Interviewer: What surface of the target does this binder cover?

Designer: A mostly helical patch on an archaeal B12 binding domain protein, mixing charged and polar side chains with a few hydrophobic ones. The structures and binding outcomes here all come from computation, not measurement.

Interviewer: The target sequence is MTSVLLIYPYFNNPHNRSSFRFPPLGLGYIAASLRNAGYDVDILDCTFMKREEALKKAKLAGADVVGIYSIVTMRNDSILFARHLRDSCGLLIAGGPLPSCDPVSFVNDFDVVVKGEGEHAMLELLGAYESGNDLQSVQGIVYRKRDNDRAKFSQNHAY

The starting minibinder, 63 residues long, is MSKEERKLMYAYEIEESIIKLIDLEKDYREAKKDPDSSEEFIELLAEAIIDAKQNIVFLKRLL

In silico complex, binder last:
Amino acid sequence: MTSVLLIYPYFNNPHNRSSFRFPPLGLGYIAASLRNAGYDVDILDCTFMKREEALKKAKLAGADVVGIYSIVTMRNDSILFARHLRDSCGLLIAGGPLPSCDPVSFVNDFDVVVKGEGEHAMLELLGAYESGNDLQSVQGIVYRKRDNDRAKFSQNHAY
Amino acid sequence: MSKEERKLMYAYEIEESIIKLIDLEKDYREAKKDPDSSEEFIELLAEAIIDAKQNIVFLKRLL
């Protein structure tokens, strides 16, 4: 059974006046959708954790697939998790408003960017991952193709 | 988005980025003193600090 870890890399900070103190509802809907499809899904909410503790917990989870949520205020921490986990899972995914609007800046540290709401794209992406199929048919993603050691970016039509 | 709304958005992003940089620098200093912190964690923080500084410079150019 393919295991999935979804990371909300928000760390509560006394100076932080961000409007996001809770994981977005969309992350819960993605988790429920993937569980309904038969995946083993956990959510790591970093809000009340120390940064190093959260990184350890994420790596100890040993998930096959890791999805990391990002917005402008989480850019640095989402990439920090990606660099920590890149050799520990089979597929590393970025999602959320920031990767949706600037996917090219994420594909250096992630395998795939899921654009938009992500629920449908995540199901197609994980299906392709489990089957060993290429990503060309998966809608709503941006990914780096491996070709001659140069990163190439392919953007499928967002559905 | 109006010119004024975009300027306010960038100012907000800069303020949040500075708060994040301060937070990362605090964790970096604490990790350097902590014998139980890993070298990997310290390196991850160092890279994040460099990235945060570069992003603040970038955002300021958009004002």

The best design so far serves as the reference for each step. What about D27P, E40T and D51V together?

Designer: The binder's Asp27, Glu40 and Asp51 form salt bridges with the target's Arg51, Lys59 and Arg83 respectively, and Glu40 hydrogen-bonds to His84. The combination is predicted to be very harmful, leaving no reliable pose. Lost charge pairs or a proline disrupting the first helix could be responsible.

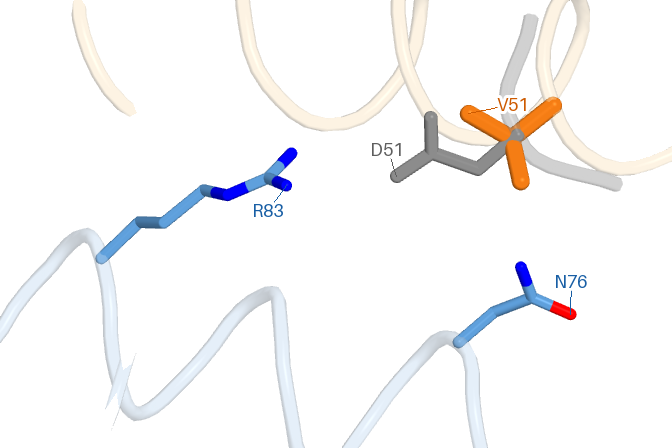
D51V laid onto the earlier pose near target Asn76 and Arg83, with the old side chain gray, the new one orange and the target blue. Throughout, dashed lines are the polar contacts of just the one model drawn; the text goes by what most predictions agree on, which may be fewer bonds.

Interviewer: And F41D?

Designer: Phe41, in the second helix, rests against the target's Arg51, Glu52 and Leu55. The predicted effect is strongly negative, and placement becomes uncertain. Aspartate probably fails to replace the ring's packing while bringing negative charge near Glu52.

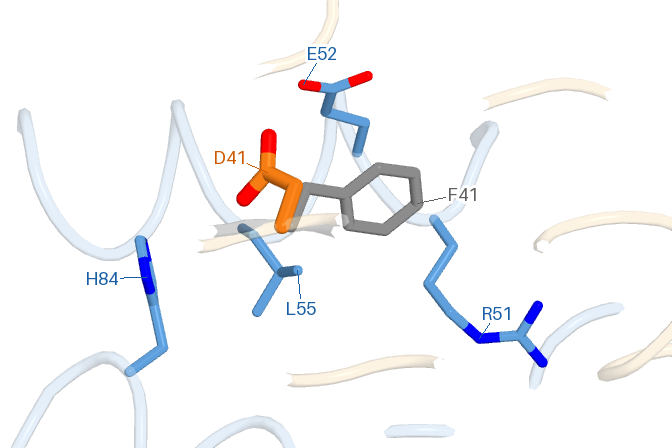
F41D laid onto the earlier pose beside target Arg51, Glu52, Leu55 and His84.

Interviewer: What does S37N do?

Designer: Ser37, in the binder's loop, hydrogen-bonds to the target's Glu52. This variant is expected to be a much weaker binder, with no dependable pose. Asparagine can hydrogen-bond too, but its length and geometry may not fit here.

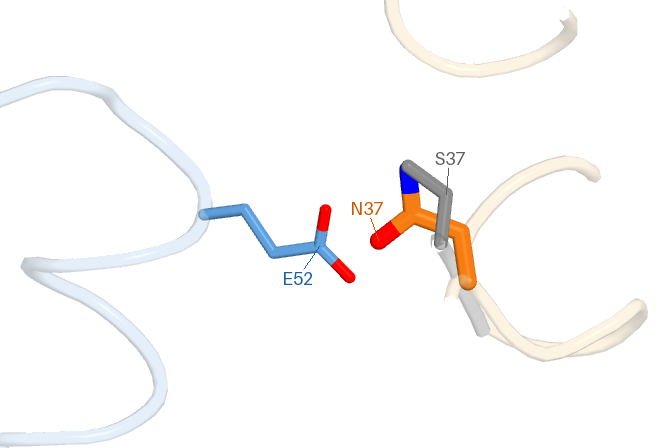
S37N laid onto the earlier pose beside target Glu52.

Interviewer: How about K20Y?

Designer: Lys20, in the first helix, touches the target's Asn76 and pairs with Asp77, but lies near the like-charged Arg51. Tyrosine is predicted to be very damaging. It still touches Asn76 and hydrogen-bonds to Asp77, yet binder Glu16, Leu24 and Glu40 lose contacts with Thr73, Asn76 and His84 respectively. The bulky ring may displace the binder.

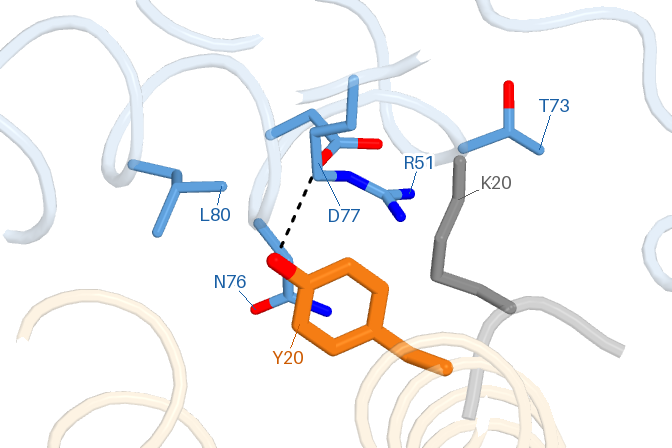
K20Y among target Arg51, Thr73, Asn76, Asp77 and Leu80.

Interviewer: And K20A?

Designer: Replacing that same lysine with alanine is predicted to be helpful, and this becomes the reference. Ala20 only grazes the target's Asn76. Binder Tyr12 and Glu16 gain packing on Val72, though Leu44 leaves Leu80. Removing bulk and repulsion from Arg51 apparently outweighs the lost salt bridge.

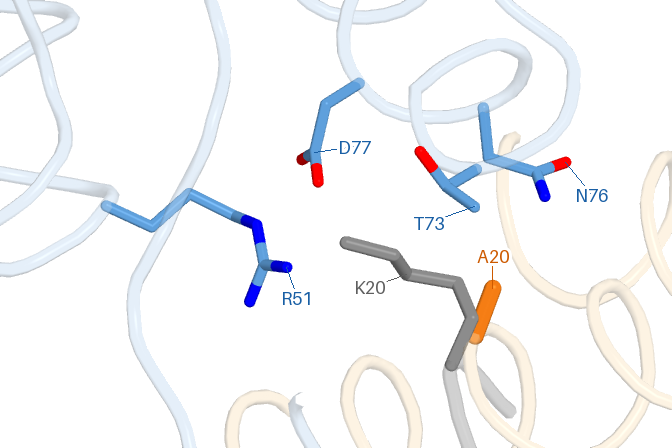
K20A near target Arg51, Thr73, Asn76 and Asp77.

Interviewer: What happens with D51N?

Designer: The binder's Asp51 pairs with the target's Arg83. The predicted effect is negative. Neutral asparagine hardly reaches Arg83, so the salt bridge seems to go without compensation.

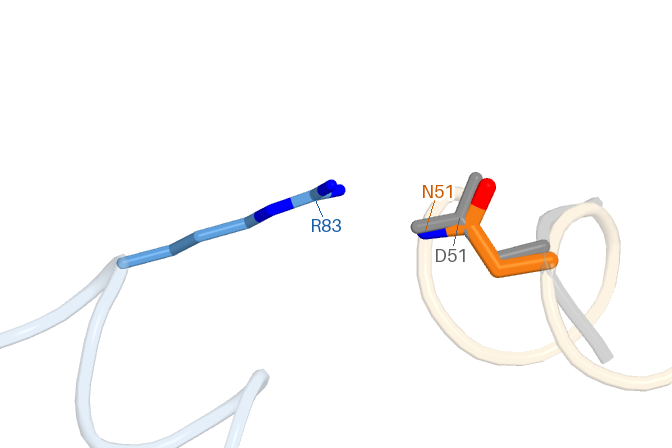
D51N beside target Arg83.

Interviewer: What about E16M, A52S and N55Y?

Designer: Glu16 lies against the target's Val72 and Thr73, while Ala52 brushes Asn76 and Asn55 brushes Arg75. Together they are predicted to be harmless, and the reference stays. Met16 keeps the packing, Ser52 hydrogen-bonds to Asn76 and Tyr55 leans on Arg75. Binder Leu45 gains Leu80 while Tyr12 loses Val72, so gains and losses may cancel.

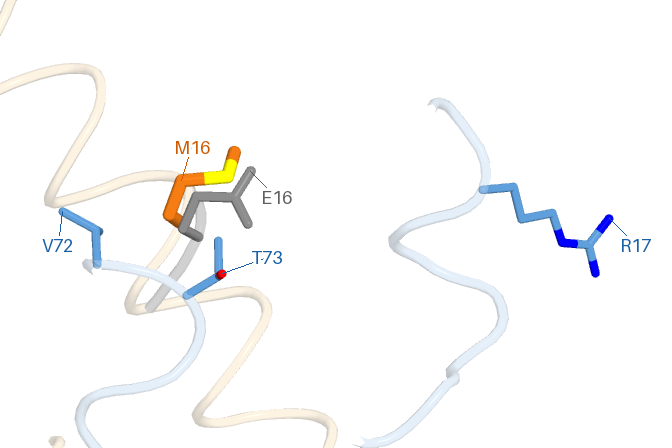
E16M near target Arg17, Val72 and Thr73.

Interviewer: And L8A?

Designer: Leu8, in the first helix, has no lasting target contact. Alanine is predicted to be tolerated, without displacing the reference. It makes no steady contact either, which probably explains the indifference.

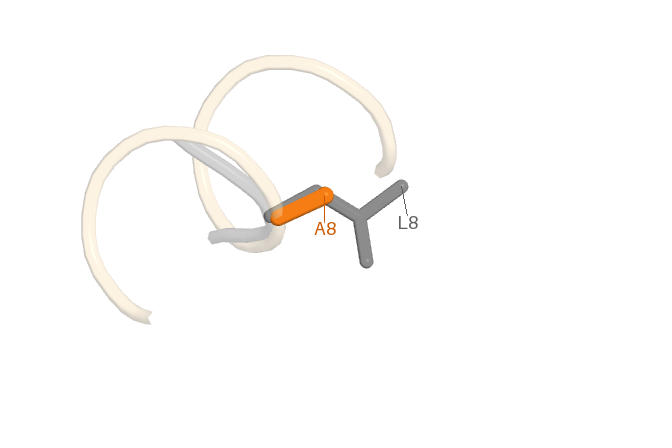
L8A, with no target residue close enough to draw.

Interviewer: How do Y12H, E13L and D23S fare?

Designer: Tyr12 and Glu13 touch the target's Val72, and Asp23 pairs with Arg51. The result is expected to be a weaker binder. All three replacements merely skim the target. Binder Glu16 gains a salt bridge with Arg21, but this and other new contacts apparently cannot offset the losses at Val72 and Arg51.

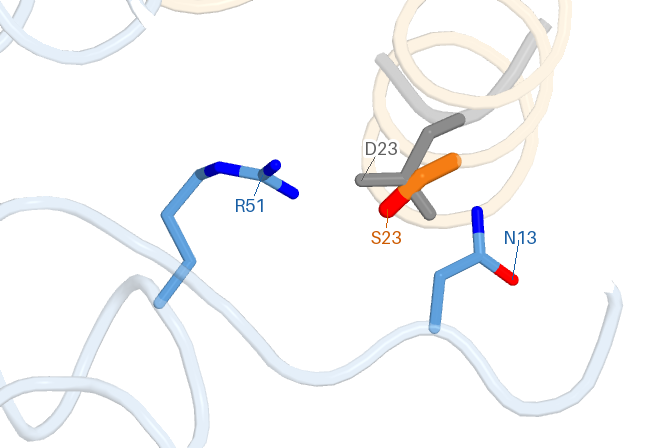
D23S near target Asn13 and Arg51.

Interviewer: And D27A, F41I and L44I?

Designer: Asp27 pairs with the target's Arg51, Phe41 covers Arg51, Glu52 and Leu55, and Leu44 meets Arg83 and His84. The set is predicted to be very damaging, and no trustworthy pose emerges. Isoleucine's different shape may spoil the packing, but the missing salt bridge could also matter.

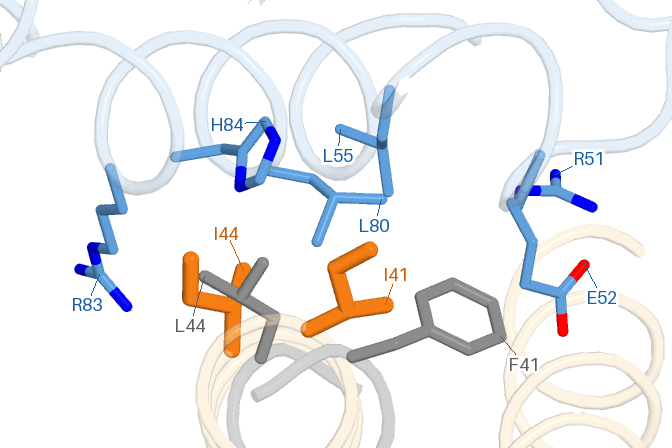
L44I and F41I near target Arg51, Glu52, Leu55, Leu80, Arg83 and His84.

Interviewer: What about K26Q?

Designer: Lys26, in the first helix, makes no consistent contact with the target. The predicted effect is neutral, so the reference stands. Glutamine also stays clear, suggesting this charge contributes little.

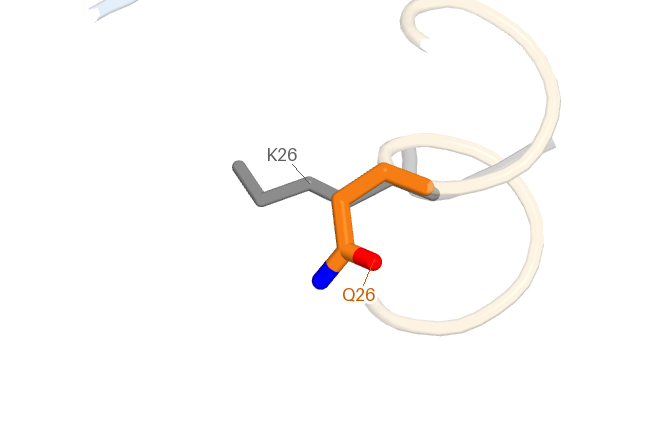
K26Q, with no target residue near enough to show.

Interviewer: And E15S, L24R and E40I?

Designer: In the reference, Glu15 has no steady partner, Leu24 touches the target's Asn76, and Glu40 engages Lys59 and His84. A much weaker binder is expected, and its position is unresolved. Arginine might repel the target's Arg51, while isoleucine cannot pair with Lys59; neither effect is isolated.

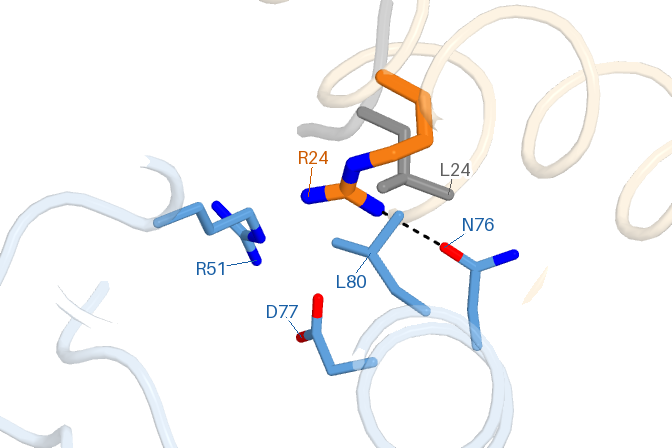
L24R near target Arg51, Asn76, Asp77 and Leu80.

Interviewer: What comes of E13M, A48V and D51N?

Designer: Glu13 touches the target's Val72, Ala48 just reaches Asn76 and Leu80, and Asp51 pairs with Arg83. The combination is predicted to be advantageous and becomes the reference. Met13 keeps the Val72 contact, Val48 nestles against Asn76 and Leu80, and Asn51 hydrogen-bonds to Arg75. Binder Leu44 regains Leu80, though Tyr12 and Glu16 leave Val72 and Glu40 leaves His84. Fuller hydrophobic packing may explain the gain. D51N alone is predicted to be harmful, so its companions either outweigh it or change its role.

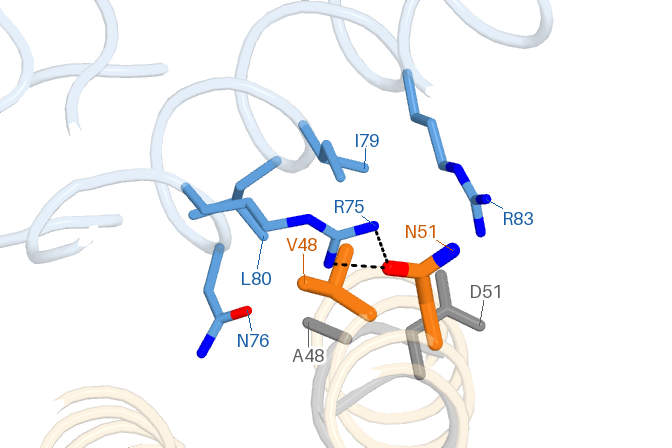
A48V and D51N near target Arg75, Asn76, Ile79, Leu80 and Arg83.

Interviewer: And A52M?

Designer: Ala52, in the second helix, lightly touches the target's Asn76. The predicted effect is strongly negative. Methionine packs against Asn76, but binder Ser38 loses a hydrogen bond to Glu52 and Asn55 leaves Arg75. Despite gains elsewhere, the longer side chain may shift the helix unfavorably.

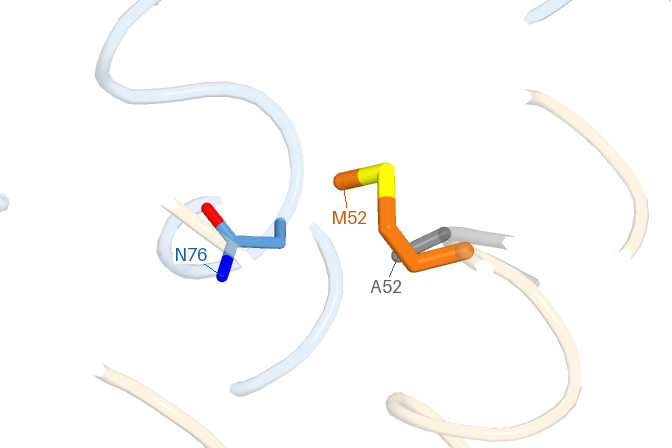
A52M beside target Asn76.

Interviewer: What about F41I, A52Q and N55I?

Designer: Phe41 sits on the target's Arg51, Glu52 and Leu55, Ala52 grazes Asn76, and Asn55 rests on Arg75. These substitutions are predicted to be very harmful, yielding no credible pose. Losing the ring and enlarging position 52 are both plausible causes.

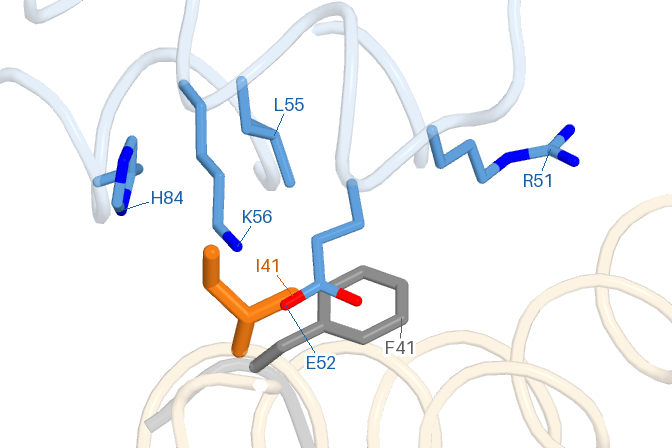
F41I near target Arg51, Glu52, Leu55, Lys56 and His84.

Interviewer: And A52L?

Designer: Again the alanine only brushes the target's Asn76. With leucine, a far weaker binder is expected. It packs on Asn76, but binder Leu24 loses that residue and Asn51 loses its bond to Arg75, while contacts grow around Val72. As with methionine, crowding seems likely.

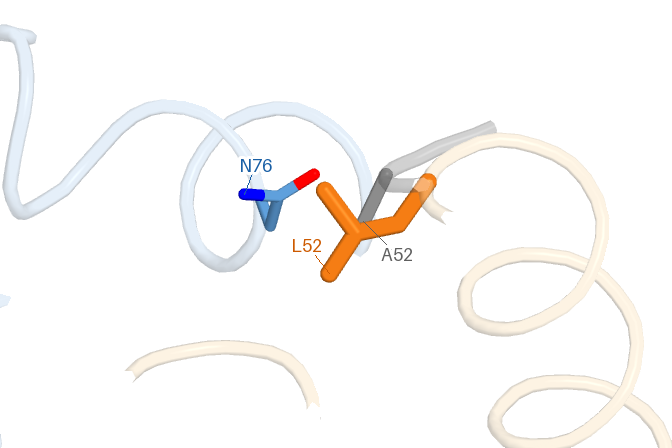
A52L beside target Asn76.

Interviewer: How about L24I?

Designer: Leu24 lies against the target's Arg51 and Asn76. The swap is predicted to be harmless, leaving the reference in place. Isoleucine keeps Arg51 but loses Asn76, and binder Leu45 picks up Leu80, perhaps an even trade.

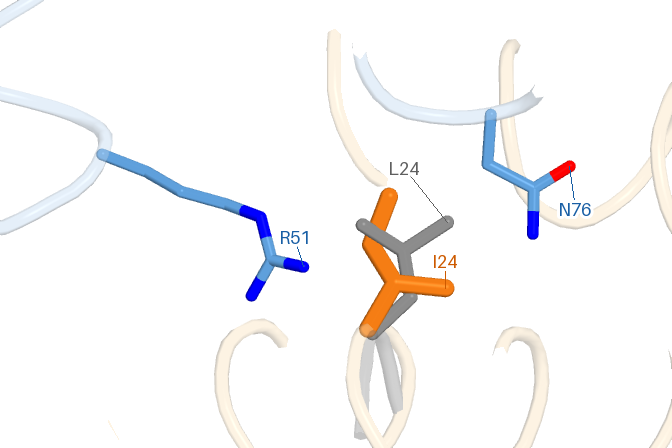
L24I near target Arg51 and Asn76.

Interviewer: And M13I, A20E and E40D?

Designer: Met13 touches the target's Val72, Ala20 skims Thr73 and Asn76, and Glu40 pairs with Lys59. The predicted effect is strongly negative. Ile13 retains Val72. Glu20 packs on Met74 and hydrogen-bonds around Asn76, but approaches the like-charged Asp77. The shorter Asp40 loses Lys59, and binder Asn51 and Asn55 leave Arg75. Repulsion, crowding and the lost salt bridge may all contribute.

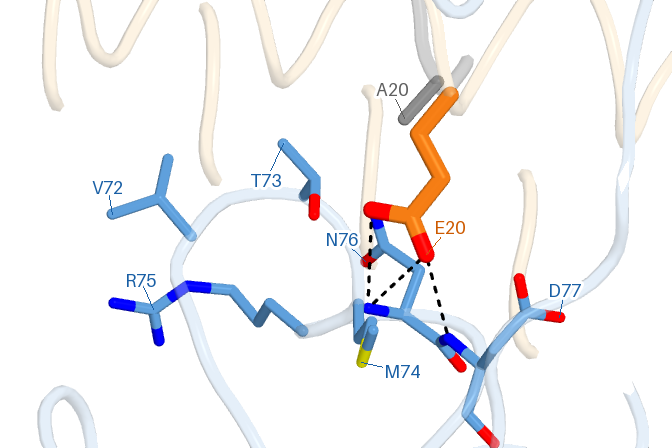
A20E near target Val72, Thr73, Met74, Arg75, Asn76 and Asp77.

Interviewer: Which design is best overall?

Designer: The one carrying K20A, E13M, A48V and D51N. It is expected to be a much stronger binder than the start, with a confidently modelled interface.

Its sequence is MSKEERKLMYAYMIEESIIALIDLEKDYREAKKDPDSSEEFIELLAEVIINAKQNIVFLKRLL

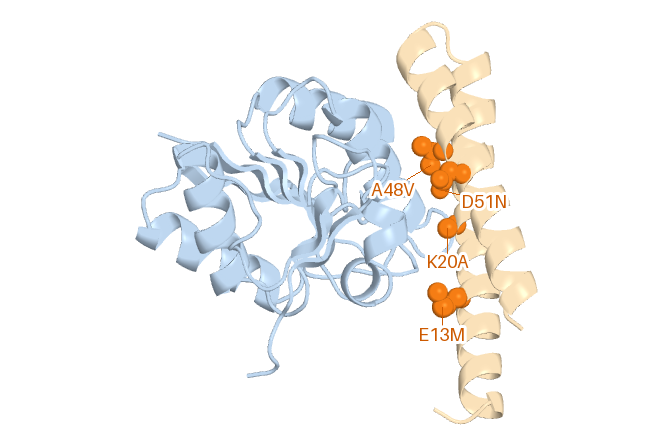
The final complex, with the target pale blue, the binder pale orange and side chains that differ from the start as orange spheres.

Interviewer: What does this target want from a binder?

Designer: The predictions favor keeping Phe41 over the target's Arg51, Glu52 and Leu55, and Ser37 hydrogen-bonding to Glu52, as its neighbor Ser38 also does. The best model pairs acidic Asp23 and Asp27 with Arg51, and Glu40 with Lys59, though these positions change only in groups. Hydrophobic Met13 meets Val72, while Leu24, Leu44 and Val48 cover the patch around Asn76 and Leu80. Position 51 favors aspartate, unless asparagine comes with Met13 and Val48.

Small side chains are favored at binder positions 20 and 52, beside the target's Asn76. The predictions argue against bulk there, aspartate at 41 and asparagine at 37, and they show that a new contact can cost more than it brings.